The starting design, an 85-residue minibinder, lay against the preprotein translocase subunit SecB from a Chloroflexota bacterium, pairing its first strand with a target strand and resting its second helix alongside. All structures and binding effects described here were computed, not measured.

Target sequence: MAQKLRLREAGPAVLDLRRFWIERLEYQEDEELPVDLPEPAVRVSRPEILESDADDYFVTLRLRVAQGEARAIDLTIVGVFRLQSGGESQARLLRMLEYNGSAILFSAARGMIESVTGVSGFGRMGVPSIDLAELIER

Starting binder: VRTLRLVLRKDKNGRARMRLDMSGVDREQFERLVRLFPPGKKMRASAEDDDDGLDVSIEVEFEKISEEIFDLLEDIFQEALRRRR

Predicted structure:
């Protein structure tokens, strides 16, 4: 029983997030608390991918999370990714950036949003999981 | 605080601009918000009396967006959005 969750040293990932930053953030909140705060609704952009240097790729993602008219946050986040292994085709590379890069950035954005809103009188805004594969294929 | 809007944008030169607009702000809260920003930043702050407190606007420029701005954002949100008792 106690040995089910032993720690193991992890190896490096193929796609390495070097750094990320907020390109744009907009947040609004009204003081009045509705009796029934709506479920958070999420809208997410398709990722934008730009090659900077030979090994660096910029992935940009925009998302908006809103609970009716009570509050909303609109966030544009940029991540710099580097590949740590060779041999990948260009097509596979771009799909990794689209799917895995977006998932990594969405997770960072969720953490930021939940941390920031956690001190609000409305409580922490829980960012719902989304179907990134469906978003990208659309 | 009755309403709050915060906008942070990065321009093409890598500089960041933040604008915070709030209504229903008390004087002490406004003073605490202004003190969160390090000295030497280009900042404009104003406050106008309203029925239920101050209408305030704070605009700040940063040389770059960095991990330091994440910490500042958390401090700003904590001060601006703190739960009332």

Binder residues Arg2, Leu4, Leu6, Leu8 and Lys10 formed backbone hydrogen bonds along the target from Glu31 to Glu23, and Arg5 made a salt bridge with target Glu26. From the binder's helix, Phe70, Phe77 and Leu81 covered a largely nonpolar surface that included target Ile22, Tyr27 and Val116. Each round tested mutations on the best design so far, the incumbent.

The first round tried R9K/F70L, and predicted affinity was essentially unchanged. On the binder's strand, Lys9 lay against target Arg24 as arginine had, without the close approach of like charges, though it was still positive. In the helix, Leu70 kept the contact with target Ile22 and added Met112, suggesting that a smaller hydrophobic residue could serve there. The starting design remained the incumbent.

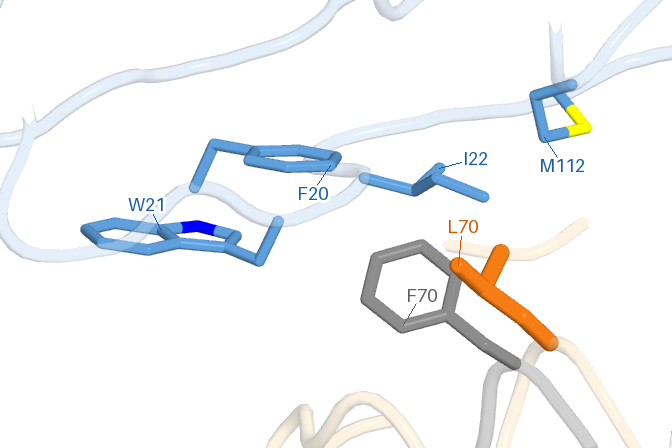
F70L near target Ile22 and Met112, with the old side chain in gray, the new one in orange and target residues in blue. These views use one predicted model apiece and draw its polar contacts as dashes; a bond that most other predictions lack is treated as absent in the text.

L6R/R84I was predicted to impair binding severely and was dropped. Binder Leu6 had paired through its backbone with target Tyr27, while Arg84, in the binder's tail, had no consistent partner. The model could not place the variant reliably. A charge in the middle of the strand's hydrophobic face was a plausible cause, but the mutations were not tested separately.

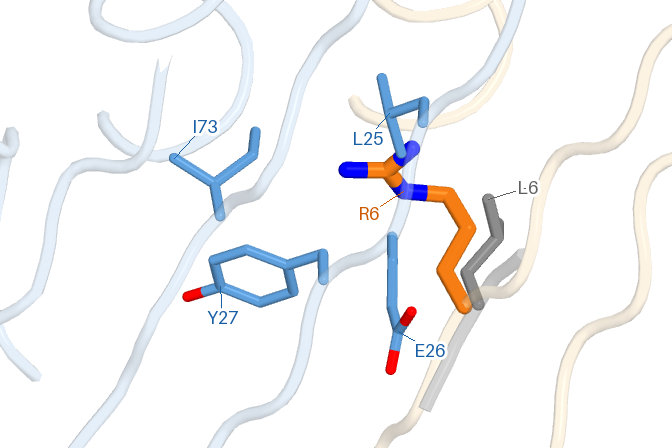
L6R, overlaid on the earlier design's pose, near target Leu25, Glu26 and Tyr27.

With F77L, the design was about as likely to bind as before, by the model. The smaller helix residue still touched target Val116 but no longer reached Tyr27, while binder Leu81 picked up target Val119. The aromatic ring appeared dispensable, but the incumbent stayed.

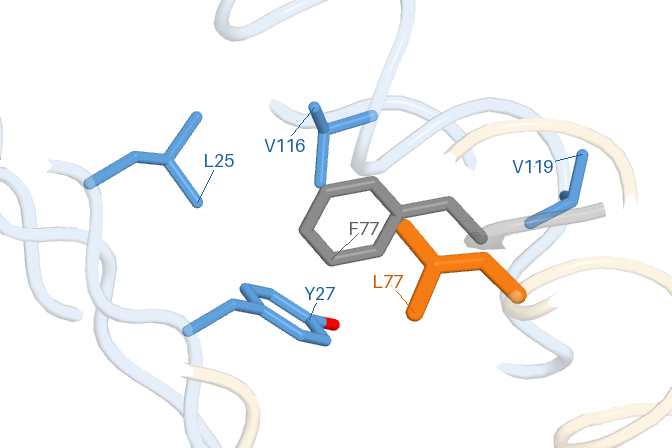
F77L among target Leu25, Tyr27, Val116 and Val119.

Predicted affinity decreased with L81I/R82W, which was set aside. Near the end of the binder's helix, Leu81 had rested on target Tyr27 and Ser120, and Arg82 had made no lasting contact. The variant's pose was too uncertain to show whether the branched isoleucine, the bulky tryptophan or both were responsible.

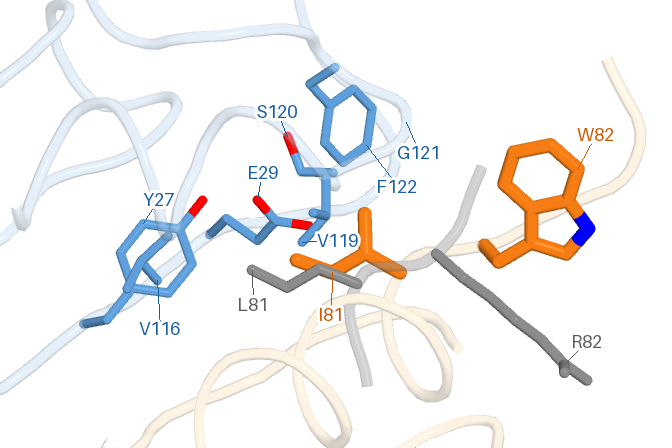
L81I/R82W near target Tyr27, Val119, Ser120 and Gly121.

Next came R9Q, which was expected to enhance affinity. Binder Arg9 had pressed against target Arg24, putting positive charges side by side. Glutamine preserved the packing and formed a hydrogen bond with Arg24, probably turning a repulsion into an attraction. Although binder Arg5 lost its packing against target Glu26, this design became the incumbent.

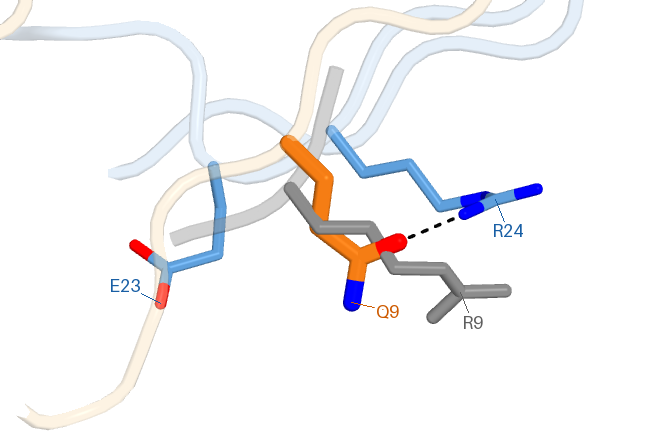
R9Q beside target Glu23 and Arg24.

L4M made no appreciable difference to predicted affinity and was not kept. Like leucine, the flexible, nonpolar methionine on the binder's strand lay against target Tyr27 and held the backbone hydrogen bond with Glu29.

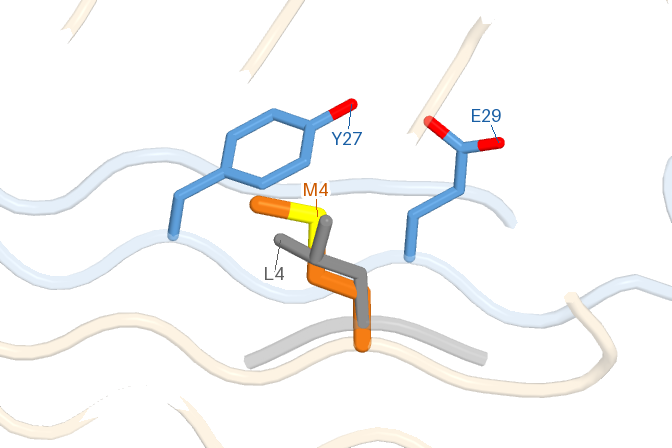
L4M beside target Tyr27 and Glu29.

The I65T round also left predicted binding about the same. In the incumbent, this binder loop residue only grazed target Ile22. Threonine made no regular contact, while its neighbor Ser66 settled against target Trp21. The position seemed peripheral, and isoleucine was retained.

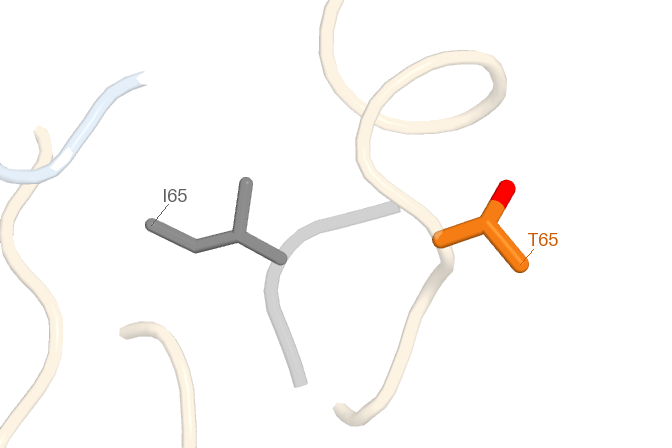
I65T, with the old binder overlaid on the new pose and no target residue close enough to draw.

The Q9E/F77I variant was less likely to bind, by the model, and was discarded. Binder Glu9 formed a salt bridge with target Arg24, which looked favorable. Ile77, however, touched only target Val119, giving up phenylalanine's contacts with Tyr27 and Val116. Isoleucine branches close to the backbone and may have fitted this helix site poorly, though this round alone could not assign the loss.

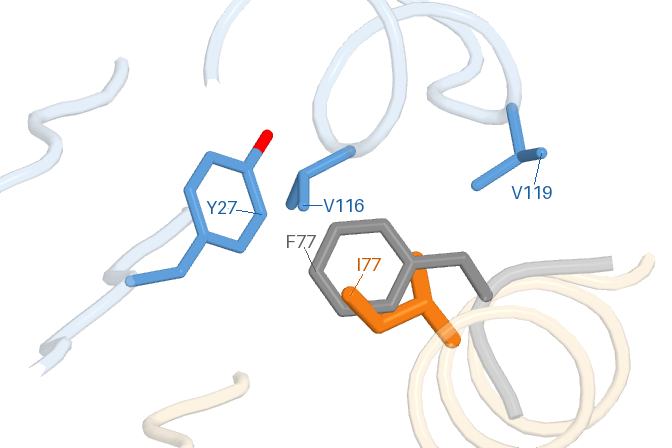
F77I near target Tyr27, Val116 and Val119.

F77L/L81I had little effect on predicted affinity, so the incumbent stood. Binder Leu77 reached target Tyr27, Val116 and Val119, and Ile81 kept Ser120 while trading Glu29 for Gly121. Binder Leu73 also gained target Leu25 and Val116. The helix evidently could repack without a net benefit, and isoleucine at 81 was tolerated in this setting.

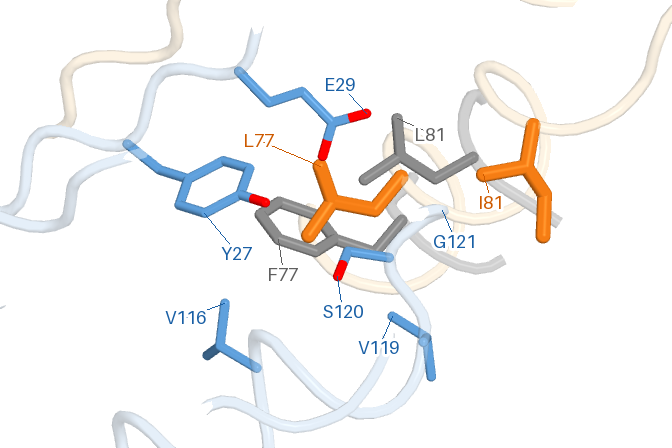
F77L/L81I near target Tyr27, Val116, Val119, Ser120 and Gly121.

Combining L4M/Q9E was expected neither to enhance nor to reduce affinity, and neither mutation was adopted. Binder Met4 again reproduced leucine's contacts, and Glu9 again formed a salt bridge with target Arg24. That bridge seemed no better than glutamine's hydrogen bond, perhaps because charged groups cost more to strip of water. The result also pointed to F77I as the likelier liability in Q9E/F77I.

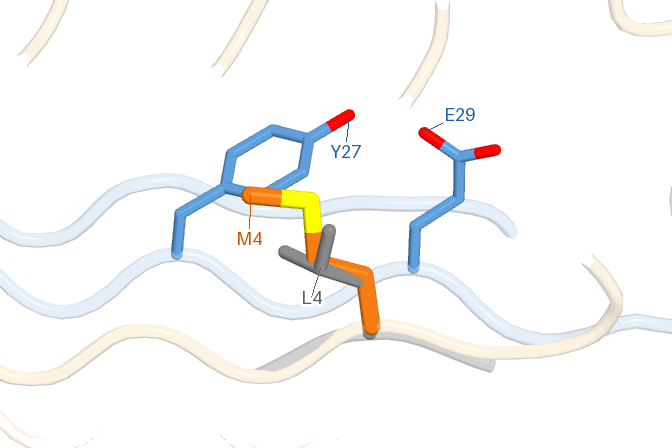
L4M, from the L4M/Q9E variant, beside target Tyr27 and Glu29.

For L6E/R84N, predicted affinity decreased sharply, and the pair was rejected. As with L6R/R84I, no dependable pose emerged. Since binder Leu6 sat at the center of the strand pairing and Arg84 lacked a stable contact, the simplest inference was that position 6 disfavored either charge. Both variants also removed Arg84, however, so its role remained open.

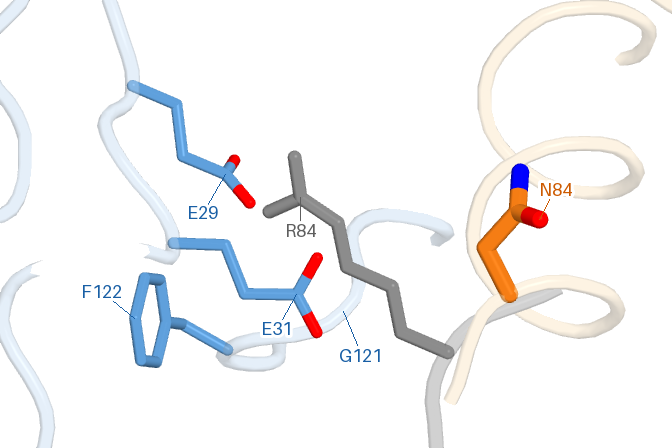
R84N, overlaid on the earlier design's pose, near target Glu29, Glu31 and Phe122.

L8V made the design far less likely to bind, by the model, and leucine stayed. Binder Val8 retained the backbone hydrogen bond with target Leu25, so the contacts did not explain the drop. The shorter side chain may have left a gap at the interface or within the binder's own core.

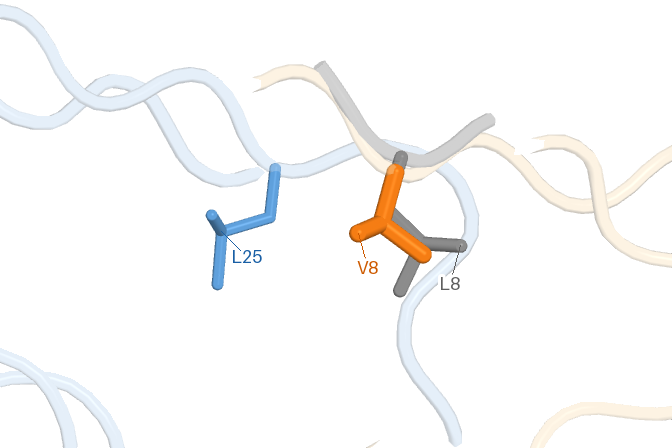
L8V beside target Leu25.

The following round introduced K10R/E74R, which was predicted to improve binding. On the binder's strand, Arg10 kept lysine's backbone bond and packing with target Glu23 and added a salt bridge to it. In the helix, Glu74 had touched target Ser115 in the starting model but had no steady partner in the incumbent. Arg74 hydrogen-bonded to Ser115 and lay against Val116. Binder Leu8, Leu73 and Arg84 also gained packing on target Ile22, Val116 and Phe122, respectively. Arginine's reach may have helped at either site, and the pair went forward together in the new incumbent.

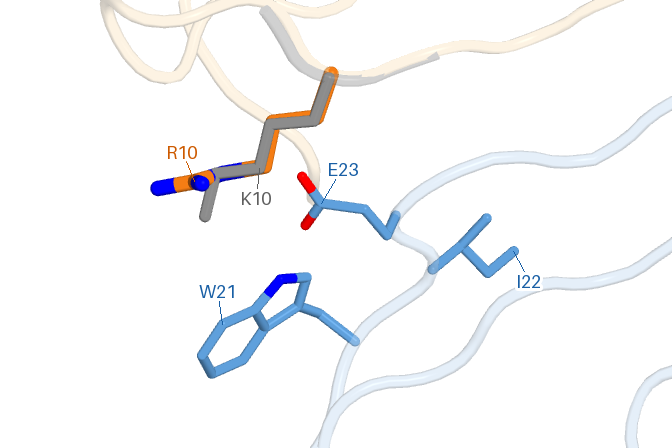
K10R near target Trp21, Ile22 and Glu23.

V7W was expected to reduce affinity and was not retained. Binder Val7 had sat against target Glu26, whereas the much larger tryptophan merely brushed Leu25 and Glu26. Binder Arg2 gained a salt bridge with target Glu32, but Leu73 and Arg84 lost their recent contacts. A compact, strand-favoring residue apparently suited this position better.

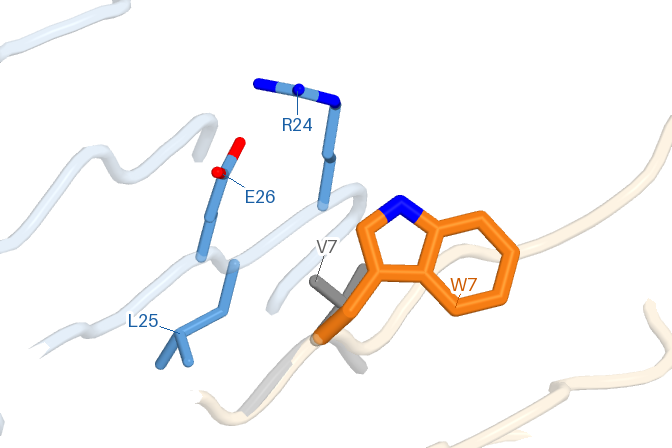
V7W near target Arg24, Leu25 and Glu26.

R5Y/F77I lowered predicted affinity, leaving the incumbent in place. Binder Tyr5 packed against target Glu26 and removed a like-charge approach to Arg24, but sacrificed arginine's salt bridge with Glu26 and its contact with Gln28. Ile77 again touched only target Val119, losing Tyr27, Val116 and Thr117. Either mutation could have contributed, although the helix's loss of contact echoed the earlier F77I variant.

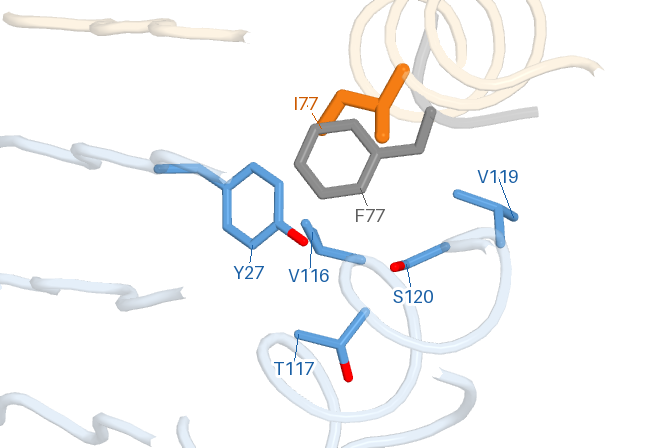
F77I, from the R5Y/F77I variant, near target Tyr27, Val116, Thr117 and Val119.

With F77L/L81K, predicted affinity increased. Binder Leu77 held target Tyr27 and Val116 while exchanging Thr117 for Ser120. Lys81 kept leucine's contact with target Ser120, added Gly121 and hydrogen-bonded to the backbone of Val119. Lysine can pack with its carbon chain while offering its amine to an exposed carbonyl at the end of a target helix. Because F77L had been neutral earlier, Lys81 was the likelier contributor, though it was never tested alone. Both mutations were kept.

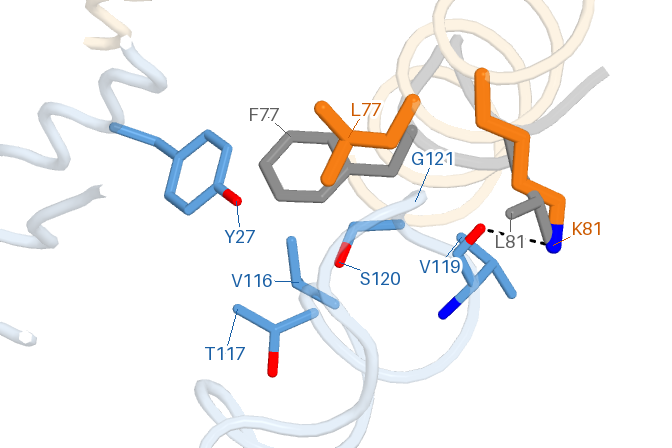
F77L/L81K near target Tyr27, Val116, Val119, Ser120 and Gly121.

That design, carrying R9Q/K10R/E74R/F77L/L81K, was the best overall. It had a confidently modelled interface and was predicted to bind far better than the start.

Final binder: VRTLRLVLQRDKNGRARMRLDMSGVDREQFERLVRLFPPGKKMRASAEDDDDGLDVSIEVEFEKISEEIFDLLRDILQEAKRRRR

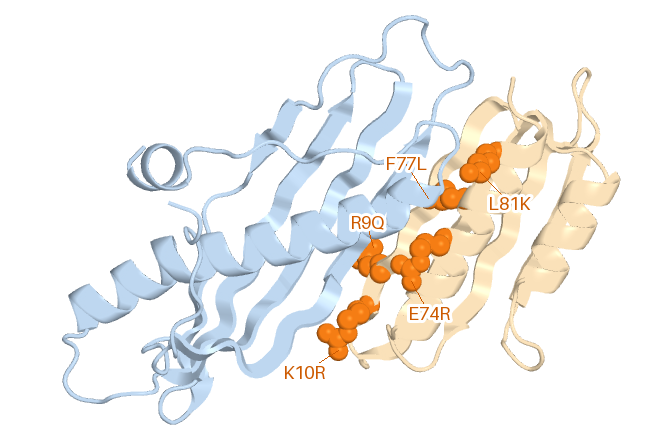
The final complex, with the target in pale blue, the binder in pale orange and the side chains that differ from the start as orange spheres.

Against this target, the predictions favored a binder strand paired along target Glu23 to Glu31, with leucine at binder positions 6 and 8, leucine or methionine at 4 and compact valine at 7. They favored polar partners for the target's charged side chains: Arg5 for Glu26, glutamine or glutamate at 9 for Arg24, and Arg10 for Glu23. On the binder's helix, phenylalanine or leucine suited positions 70 and 77, covering target Ile22, Tyr27 and Val116. The best design added long, basic hydrogen-bond donors at 74 and 81, reaching target Ser115 and the Val119 backbone. The predictions argued against shortening Leu8, placing tryptophan at 7 or leaving a positive charge at 9. With less certainty, since those mutations came in pairs, they also disfavored a charge at 6, isoleucine at 77, tyrosine at 5 and tryptophan at 82.